# Mutating a nanobody against a PIN-family toxin

The target is a putative PIN-family toxin component of a toxin–antitoxin system from a PVC-group bacterium, possibly one domain of the full protein. Its binding site consists of helical surfaces and adjoining loops.

Target sequence: MKQLPRIVIDTNVFLSALRSRQGASSKLLSQVGDKRFVTCISAPLIFEYEATAKREQRPKKPAEKDIDDILDYLCAVGEAVKTSYLWRPMAKDPQDEMLVELAVAGGCGRIITFNKRDLPDVGRIGIKLQTPKEFLMEMEK

Starting nanobody: QVQLVESGGGLVQAGGSLRLSCAASGFTEPILRMAWYRQAPGKEREWVAAIIVSSGSTKYADSVKGRFTISRDNAKNTVYLQMNSLKPEDTAVYYCYVLSWGSYWGQGTQVTVSA

Backbone model:
Amino acid sequence: MKQLPRIVIDTNVFLSALRSRQGASSKLLSQVGDKRFVTCISAPLIFEYEATAKREQRPKKPAEKDIDDILDYLCAVGEAVKTSYLWRPMAKDPQDEMLVELAVAGGCGRIITFNKRDLPDVGRIGIKLQTPKEFLMEMEK
Amino acid sequence: QVQLVESGGGLVQAGGSLRLSCAASGFTEPILRMAWYRQAPGKEREWVAAIIVSSGSTKYADSVKGRFTISRDNAKNTVYLQMNSLKPEDTAVYYCYVLSWGSYWGQGTQVTVSA
């Protein structure tokens, strides 16, 4: 039996799906819960999604009720992971540190993000950084 | 243009059954979740059942669990609500709901359950 990929989705990918609803980010998020992969979430990550999406000021921002419904969807289809406090941070941004902590705690081999350059070198601990498009293409092979 | 069209409502005796349908068309964005809500006169609209498109997972309100079944057609963007063992308190306008990076509502179909 092939082990399913386990992933963490960065907030910038979630926001991208809200802005470009026919793109790779939207396609990926619509497939969370598909039996081909597991998506790990944590309370801090969901709070960041909520805060960032509701705070963003742009044309055609989704209503707060719609953001709530989308987050409820992600909580229903994602695998909840309890994160522990990191003793020594790996990332220079506390929000990126939270993302790495979730990936480690959830046994996730992949973080899906547009921000590959600013994350620490997580390859040393076996975590691959991919864009939504890169991950989706890998799933198609 | 997005359209949600409900059908299958009507008048039925207590203990009877009805099957509601909601045909979803015009979506160019992925559909995340489909659901049924209902609203009795003078009451708040309430959630009844939901199905998650990616996983096929279903959830039900406690008041309908074991009596109602939500399902989707494999070949169509059509969601169904099979309602069995109907009670007078199930009388309401039933609304189709689709979550697709925004909320979409049908016009509603009346279900009336006589004692």
């Amino acid at each position: 039996m092939k082990q399913l990929p386990r992933i963490v989705i960065d907030t910038n990918v979630f926001l991208s799906a809200l802005r470009s609803r026919q793109g790779a980010s939207s396609k990926l998020l619509s497939q969370v819960g598909d039996k081909r992969f597991v998506t790990c979430i944590s309370a801090p990550l969901i709070f960041e999604y909520e805060a960032t999406a509701k705070r963003e000021q742009r044309p055609k921002k989704p209503a707060e009720k719609d953001i709530d419904d989308i987050l409820d969807y992600l909580c229903a289809v994602g695998e909840a992971v309890k994160t522990s406090y990191l003793w020594r941070p790996m990332a220079k941004d506390p929000q990126d540190e939270m993302l790495v902590e979730l990936a480690v705690a959830g046994g996730c081999g992949r973080i899906i993000t547009f921000n590959k350059r600013d994350l620490p070198d997580v390859g040393r601990i076996g975590i691959k950084l991919q864009t939504p498009k890169e991950f989706l293409m890998e799933m198609e092979k | 243009q997005v359209q949600l069209v409900e059908s299958g409502g009507g008048l039925v005796q207590a203990g009877g059954s009805l099957r509601l349908s909601c045909a979803a068309s015009g979506f160019t964005e992925p559909i995340l979740r489909m659901a049924w809500y209902r609203q009795a006169p003078g009451k708040e609209r309430e959630w009844v059942a939901a199905i998650i498109v990616s996983s096929g997972s279903t959830k039900y309100a406690d008041s309908v669990k074991g009596r109602f079944t939500i399902s989707r057609d494999n070949a169509k963007n059509t969601v169904y609500l099979q309602m069995n063992s109907l009670k007078p308190e199930d009388t309401a306008v039933y609304y189709c709901y689709v979550l697709s990076w925004g909320s979409y509502w049908g016009q509603g179909t009346q279900v009336t359950v006589s004692a």

On the target, the site runs from Ala17 to Asp34 and from Pro62 to Val77. Residues are numbered sequentially along each chain, without an antibody numbering scheme. All structures and binding changes here are computed predictions, and none is measured. Each step mutates the parent sequence, the best design so far.

## Step 1: Ser54→Val and Ser103→Gly

Once Ser54→Val and Ser103→Gly are in the sequence, predicted affinity is lower. In the parent, CDR2 Ser54 lies against target Gln31 and hydrogen-bonds to the backbone of target Val32, while CDR3 Ser103 hydrogen-bonds to target Asp66. The variant cannot be placed reliably. Both hydroxyls are gone, and either loss could be responsible.

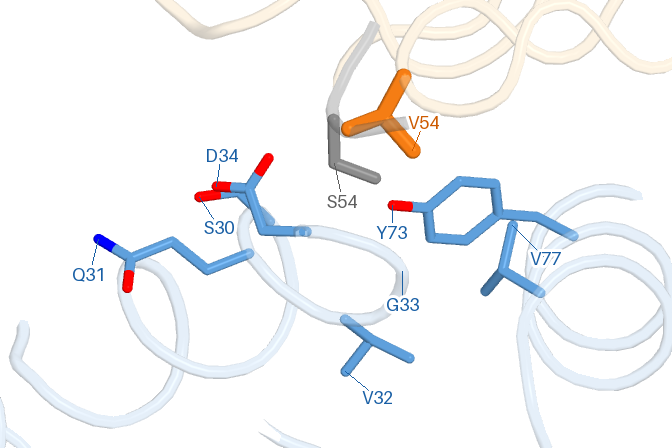
Ser54→Val near target Gln31 and Val32, with the old side chain gray, the new one orange and target residues blue. These views use one predicted model apiece and draw its polar contacts as dashes; the text follows the consensus of the predictions, so the two can differ.

## Step 2: Gly102→Pro and Ser103→Asn

If Gly102→Pro and Ser103→Asn are tested, they should come out far behind the parent. In CDR3, Gly102 only grazes target Asp66, the hydrogen-bond partner of Ser103. No dependable complex emerges. Proline may restrict the loop, or the longer asparagine may misalign the bond.

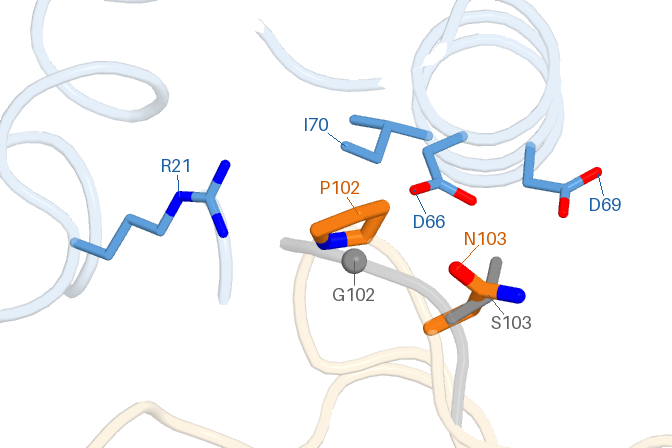
Gly102→Pro and Ser103→Asn, laid onto the parent's pose near target Asp66.

## Step 3: Arg33→Tyr

With Arg33→Tyr in place, the nanobody is predicted to underperform the parent. This CDR1 arginine has no consistent partner on the target, and the variant's position is uncertain, so the contacts do not explain the decline.

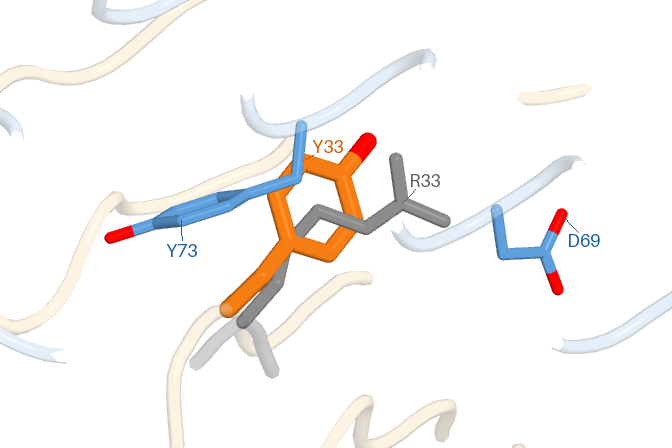
Arg33→Tyr near target Asp69 and Tyr73.

## Step 4: Ser54→Thr and Ser55→Thr

Predicted affinity for Ser54→Thr with Ser55→Thr is severely compromised. These CDR2 serines meet the target from Gln31 to Gly33, and the variant has no clear binding mode. Threonine keeps the hydroxyl but adds a methyl branch, which may crowd this close approach at either position.

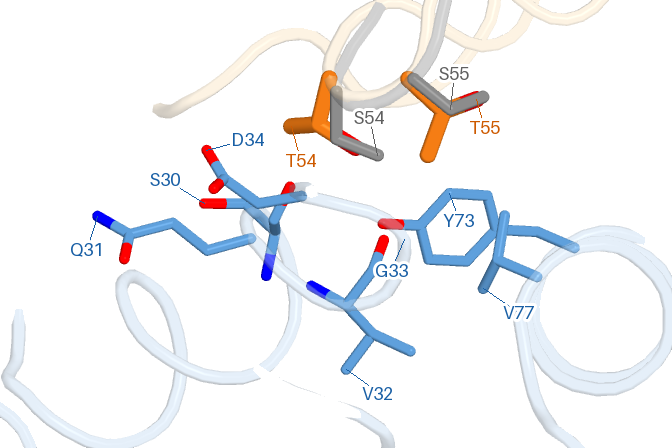
Ser54→Thr and Ser55→Thr, laid onto the parent's pose beside target Gln31, Val32 and Gly33.

## Step 5: Glu29→Phe and Trp101→Tyr

Modelling Glu29→Phe with Trp101→Tyr suggests much poorer binding. CDR1 Glu29 rests against target Arg21. CDR3 Trp101 fills a largely nonpolar pocket formed by target Ala17, Leu18, Arg21, Ser26, Leu29 and Ile70, hydrogen-bonding to Ser26 and, through backbone, to Arg21. The variant's placement is unresolved. Removing a charge beside an arginine or putting a hydroxyl into the pocket could each be costly.

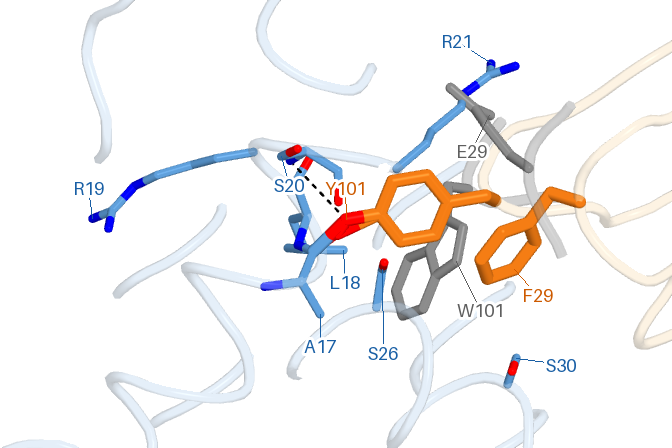
Glu29→Phe and Trp101→Tyr near target Ala17, Leu18, Arg21 and Ser26.

## Step 6: Ser55→Tyr

Once Ser55→Tyr is introduced, expected affinity falls sharply. The serine sits against target Gly33, and no trustworthy arrangement is found for the tyrosine variant. A large ring probably lacks room so near the target backbone.

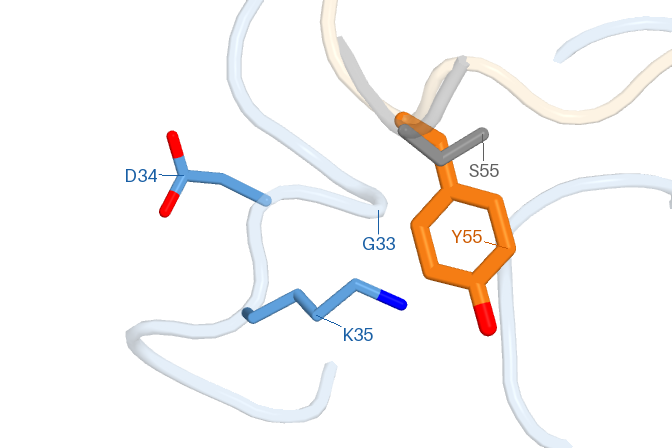
Ser55→Tyr, laid onto the parent's pose beside target Gly33 and Asp34.

## Step 7: Thr28→Asn and Gly102→Ile

If tested, Thr28→Asn with Gly102→Ile is expected to finish far ahead of the parent. CDR1 Thr28 hydrogen-bonds to target Gln22, whereas Asn28 only brushes it, and Trp101 loses its backbone bond to target Arg21. Ile102, however, reaches target Pro62, a nonpolar contact unavailable to glycine. That packing plausibly outweighs the lost bonds, although neither mutation is tested alone. Both are carried forward.

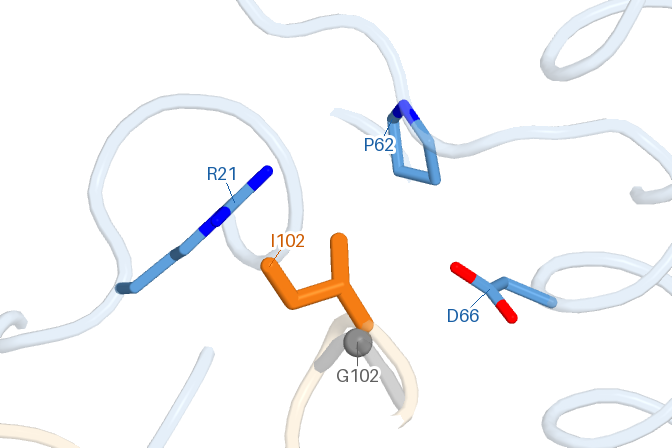
Gly102→Ile near target Arg21, Pro62 and Asp66.

## Step 8: Glu29→Arg

With Glu29→Arg, the modelled nanobody falls well short of the parent, in which Glu29 now forms a salt bridge with target Arg21. The variant has no settled orientation. Reversing the charge likely turns attraction into repulsion.

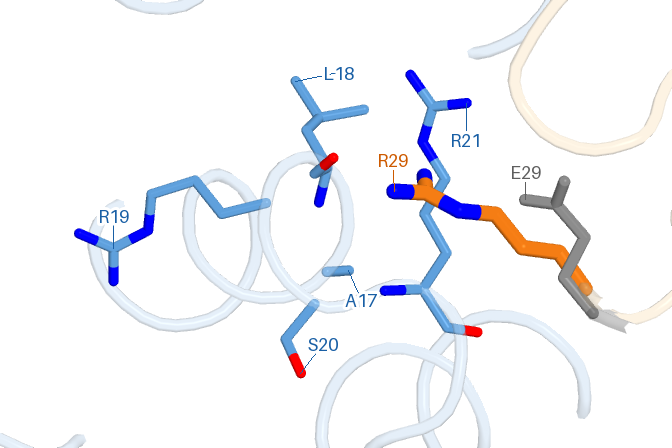
Glu29→Arg, laid onto the parent's pose near target Arg21.

## Step 9: Trp101→Phe

Predicted affinity for Trp101→Phe is improved. The smaller ring gives up the hydrogen bond to target Ser26 and contact with Ala17 and Leu18, but still lies against Arg21, Ser26, Leu29 and Ile70. Meanwhile, binder Leu32 gains target Ile70, and binder Ile102 gains target Arg21. A compact nonpolar ring may let its neighbours settle closer. Phe101 joins the parent sequence.

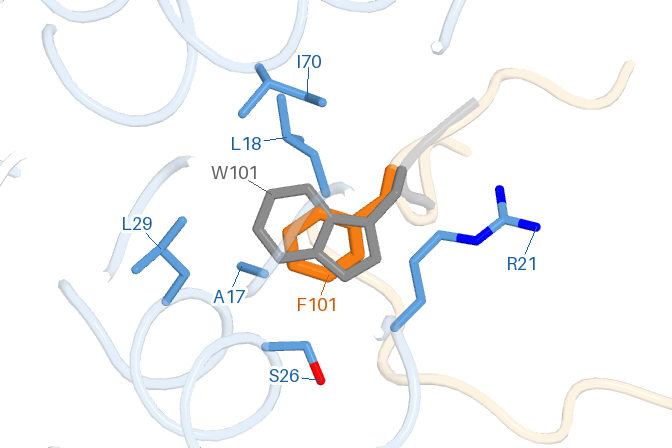
Trp101→Phe among target Arg21, Ser26, Leu29 and Ile70.

## Step 10: Phe101→His

Evaluating Phe101→His suggests far weaker binding, and the complex can no longer be modelled with confidence. Histidine is aromatic but smaller and more polar, so it probably replaces phenylalanine poorly against target Leu29 and Ile70.

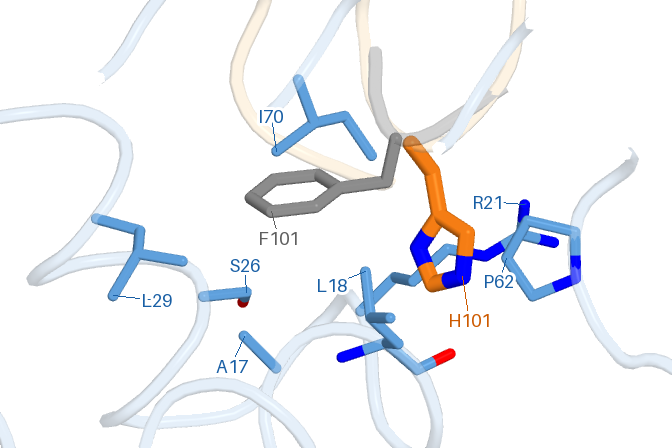
Phe101→His, laid onto the parent's pose near target Leu29 and Ile70.

## Step 11: Ser103→Asp

Once Ser103→Asp is present, predicted affinity is much lower. Ser103 now engages target Asp66 through both side-chain and backbone hydrogen bonds, while the variant's position is undetermined. A carboxylate here would likely be repelled by Asp66 and perhaps by target Asp69.

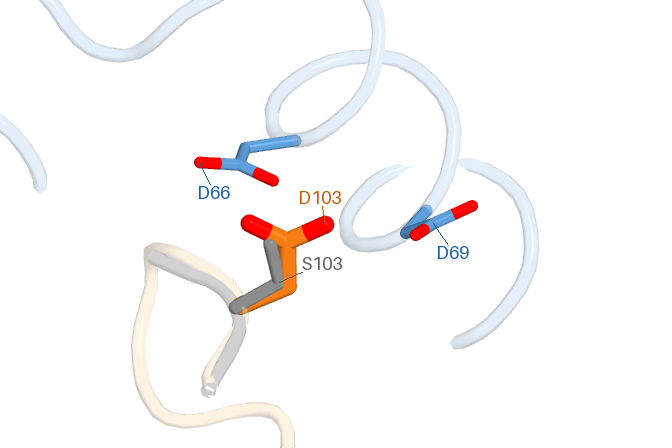
Ser103→Asp, laid onto the parent's pose near target Asp66 and Asp69.

## Step 12: Leu32→Lys and Phe101→Ile

If Leu32→Lys and Phe101→Ile are tested together, they should trail the parent by a wide margin. In CDR1, Leu32 touches target Ser30, Ile70 and Tyr73, sharing Ile70 with Phe101. No reliable structure of the complex results. Lysine brings charge to a mostly nonpolar patch and isoleucine lacks the flat ring, so either could disrupt the packing.

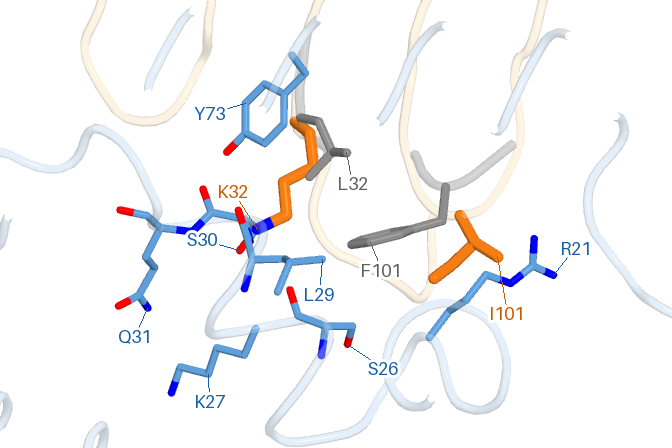
Leu32→Lys and Phe101→Ile, laid onto the parent's pose near target Leu29, Ser30 and Tyr73.

## Step 13: Pro30→Tyr and Arg33→Tyr

With Pro30→Tyr and Arg33→Tyr, the nanobody is predicted to outbind the parent. In CDR1, Pro30 touches target Ser26 and Ser30, and Tyr30 extends this coverage to Gln22 and Lys27. Arg33 merely skims target Asp69 and Asp72, whereas Tyr33 rests against target Tyr73. Binder Asn28 also gains a backbone hydrogen bond to target Gln22.

Arg33→Tyr alone was unfavorable in step 3, so Tyr30 may drive the gain, or Tyr33 may need its altered surroundings. Both mutations are retained.

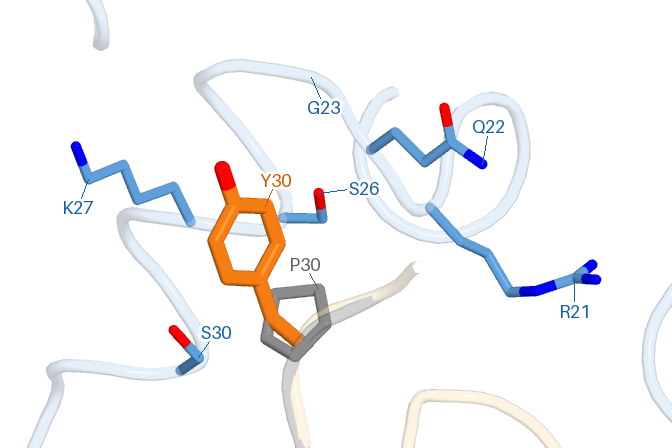
Pro30→Tyr beside target Gln22, Ser26, Lys27 and Ser30.

## Step 14: Tyr30→Asn and Leu32→Ile

Predicted affinity for Tyr30→Asn with Leu32→Ile is greatly reduced. Asn30 hydrogen-bonds to target Ser26 and still meets Lys27 and Ser30, but loses Gln22, as does the backbone bond from binder Asn28. Ile32 keeps target Tyr73 but loses Ser30 and Ile70. Binder Ser55 gains contact with target Gly33, yet the additions apparently cannot offset the packing lost at the two mutated positions.

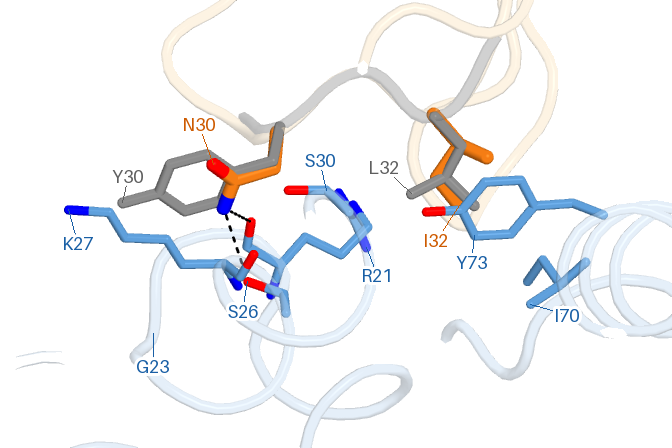
Tyr30→Asn and Leu32→Ile near target Ser26, Ser30, Ile70 and Tyr73.

## Step 15: Tyr97→Phe

Modelling Tyr97→Phe suggests poorer binding. CDR3 Tyr97 hydrogen-bonds to target Asp69, which phenylalanine hardly reaches. Since only the hydroxyl is removed, that bond probably accounts for the difference.

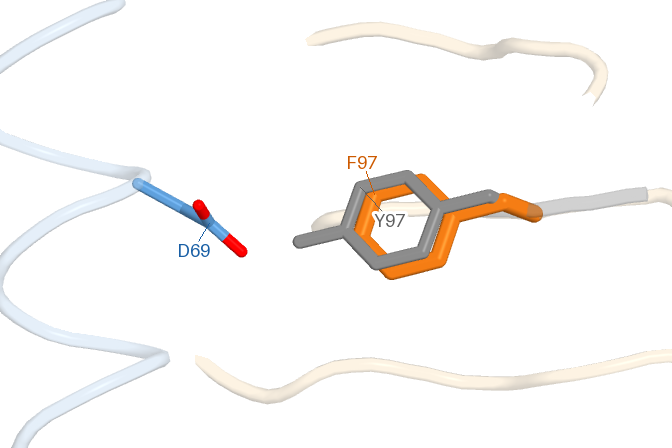
Tyr97→Phe beside target Asp69.

## The resulting design

The best design comes from step 13 and carries Thr28→Asn, Pro30→Tyr, Arg33→Tyr, Trp101→Phe and Gly102→Ile. Its interface is modelled with confidence, and its predicted binding is far better than that of the starting nanobody.

Final sequence: QVQLVESGGGLVQAGGSLRLSCAASGFNEYILYMAWYRQAPGKEREWVAAIIVSSGSTKYADSVKGRFTISRDNAKNTVYLQMNSLKPEDTAVYYCYVLSFISYWGQGTQVTVSA

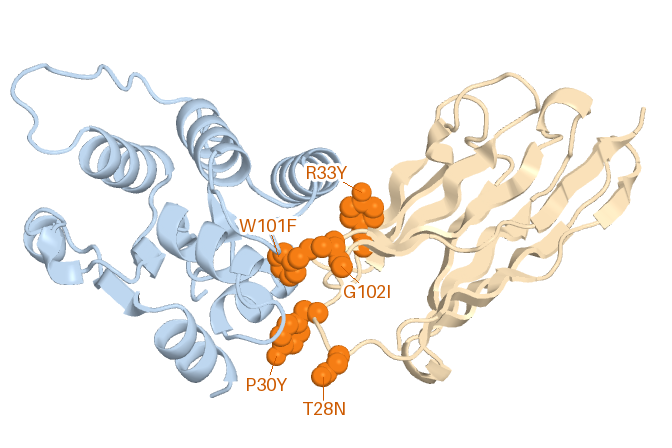
The final complex, with the target pale blue, the nanobody pale orange and side chains that differ from the start as orange spheres.

## What the target asks of a binder

The predictions favor a nonpolar centre, with binder Phe101 against target Leu29 and Ile70, and binder Leu32 spanning target Ile70 and Tyr73. Binder Ile52 and Leu99 extend this packing, though neither is varied. The tyrosines at binder positions 30 and 33 are supported only as a pair, as are Asn28 and Ile102.

Around this centre, the predictions favor matched polar groups: binder Glu29 opposite target Arg21, and the hydroxyls of binder Tyr97 and Ser103 facing target Asp69 and Asp66, respectively. Small serines appear to suit binder positions 54 and 55 beside the target backbone.

They disfavor like charges facing target Arg21 or Asp66, a polar ring at binder position 101, bulk at position 55, and removal of the Tyr97 hydroxyl.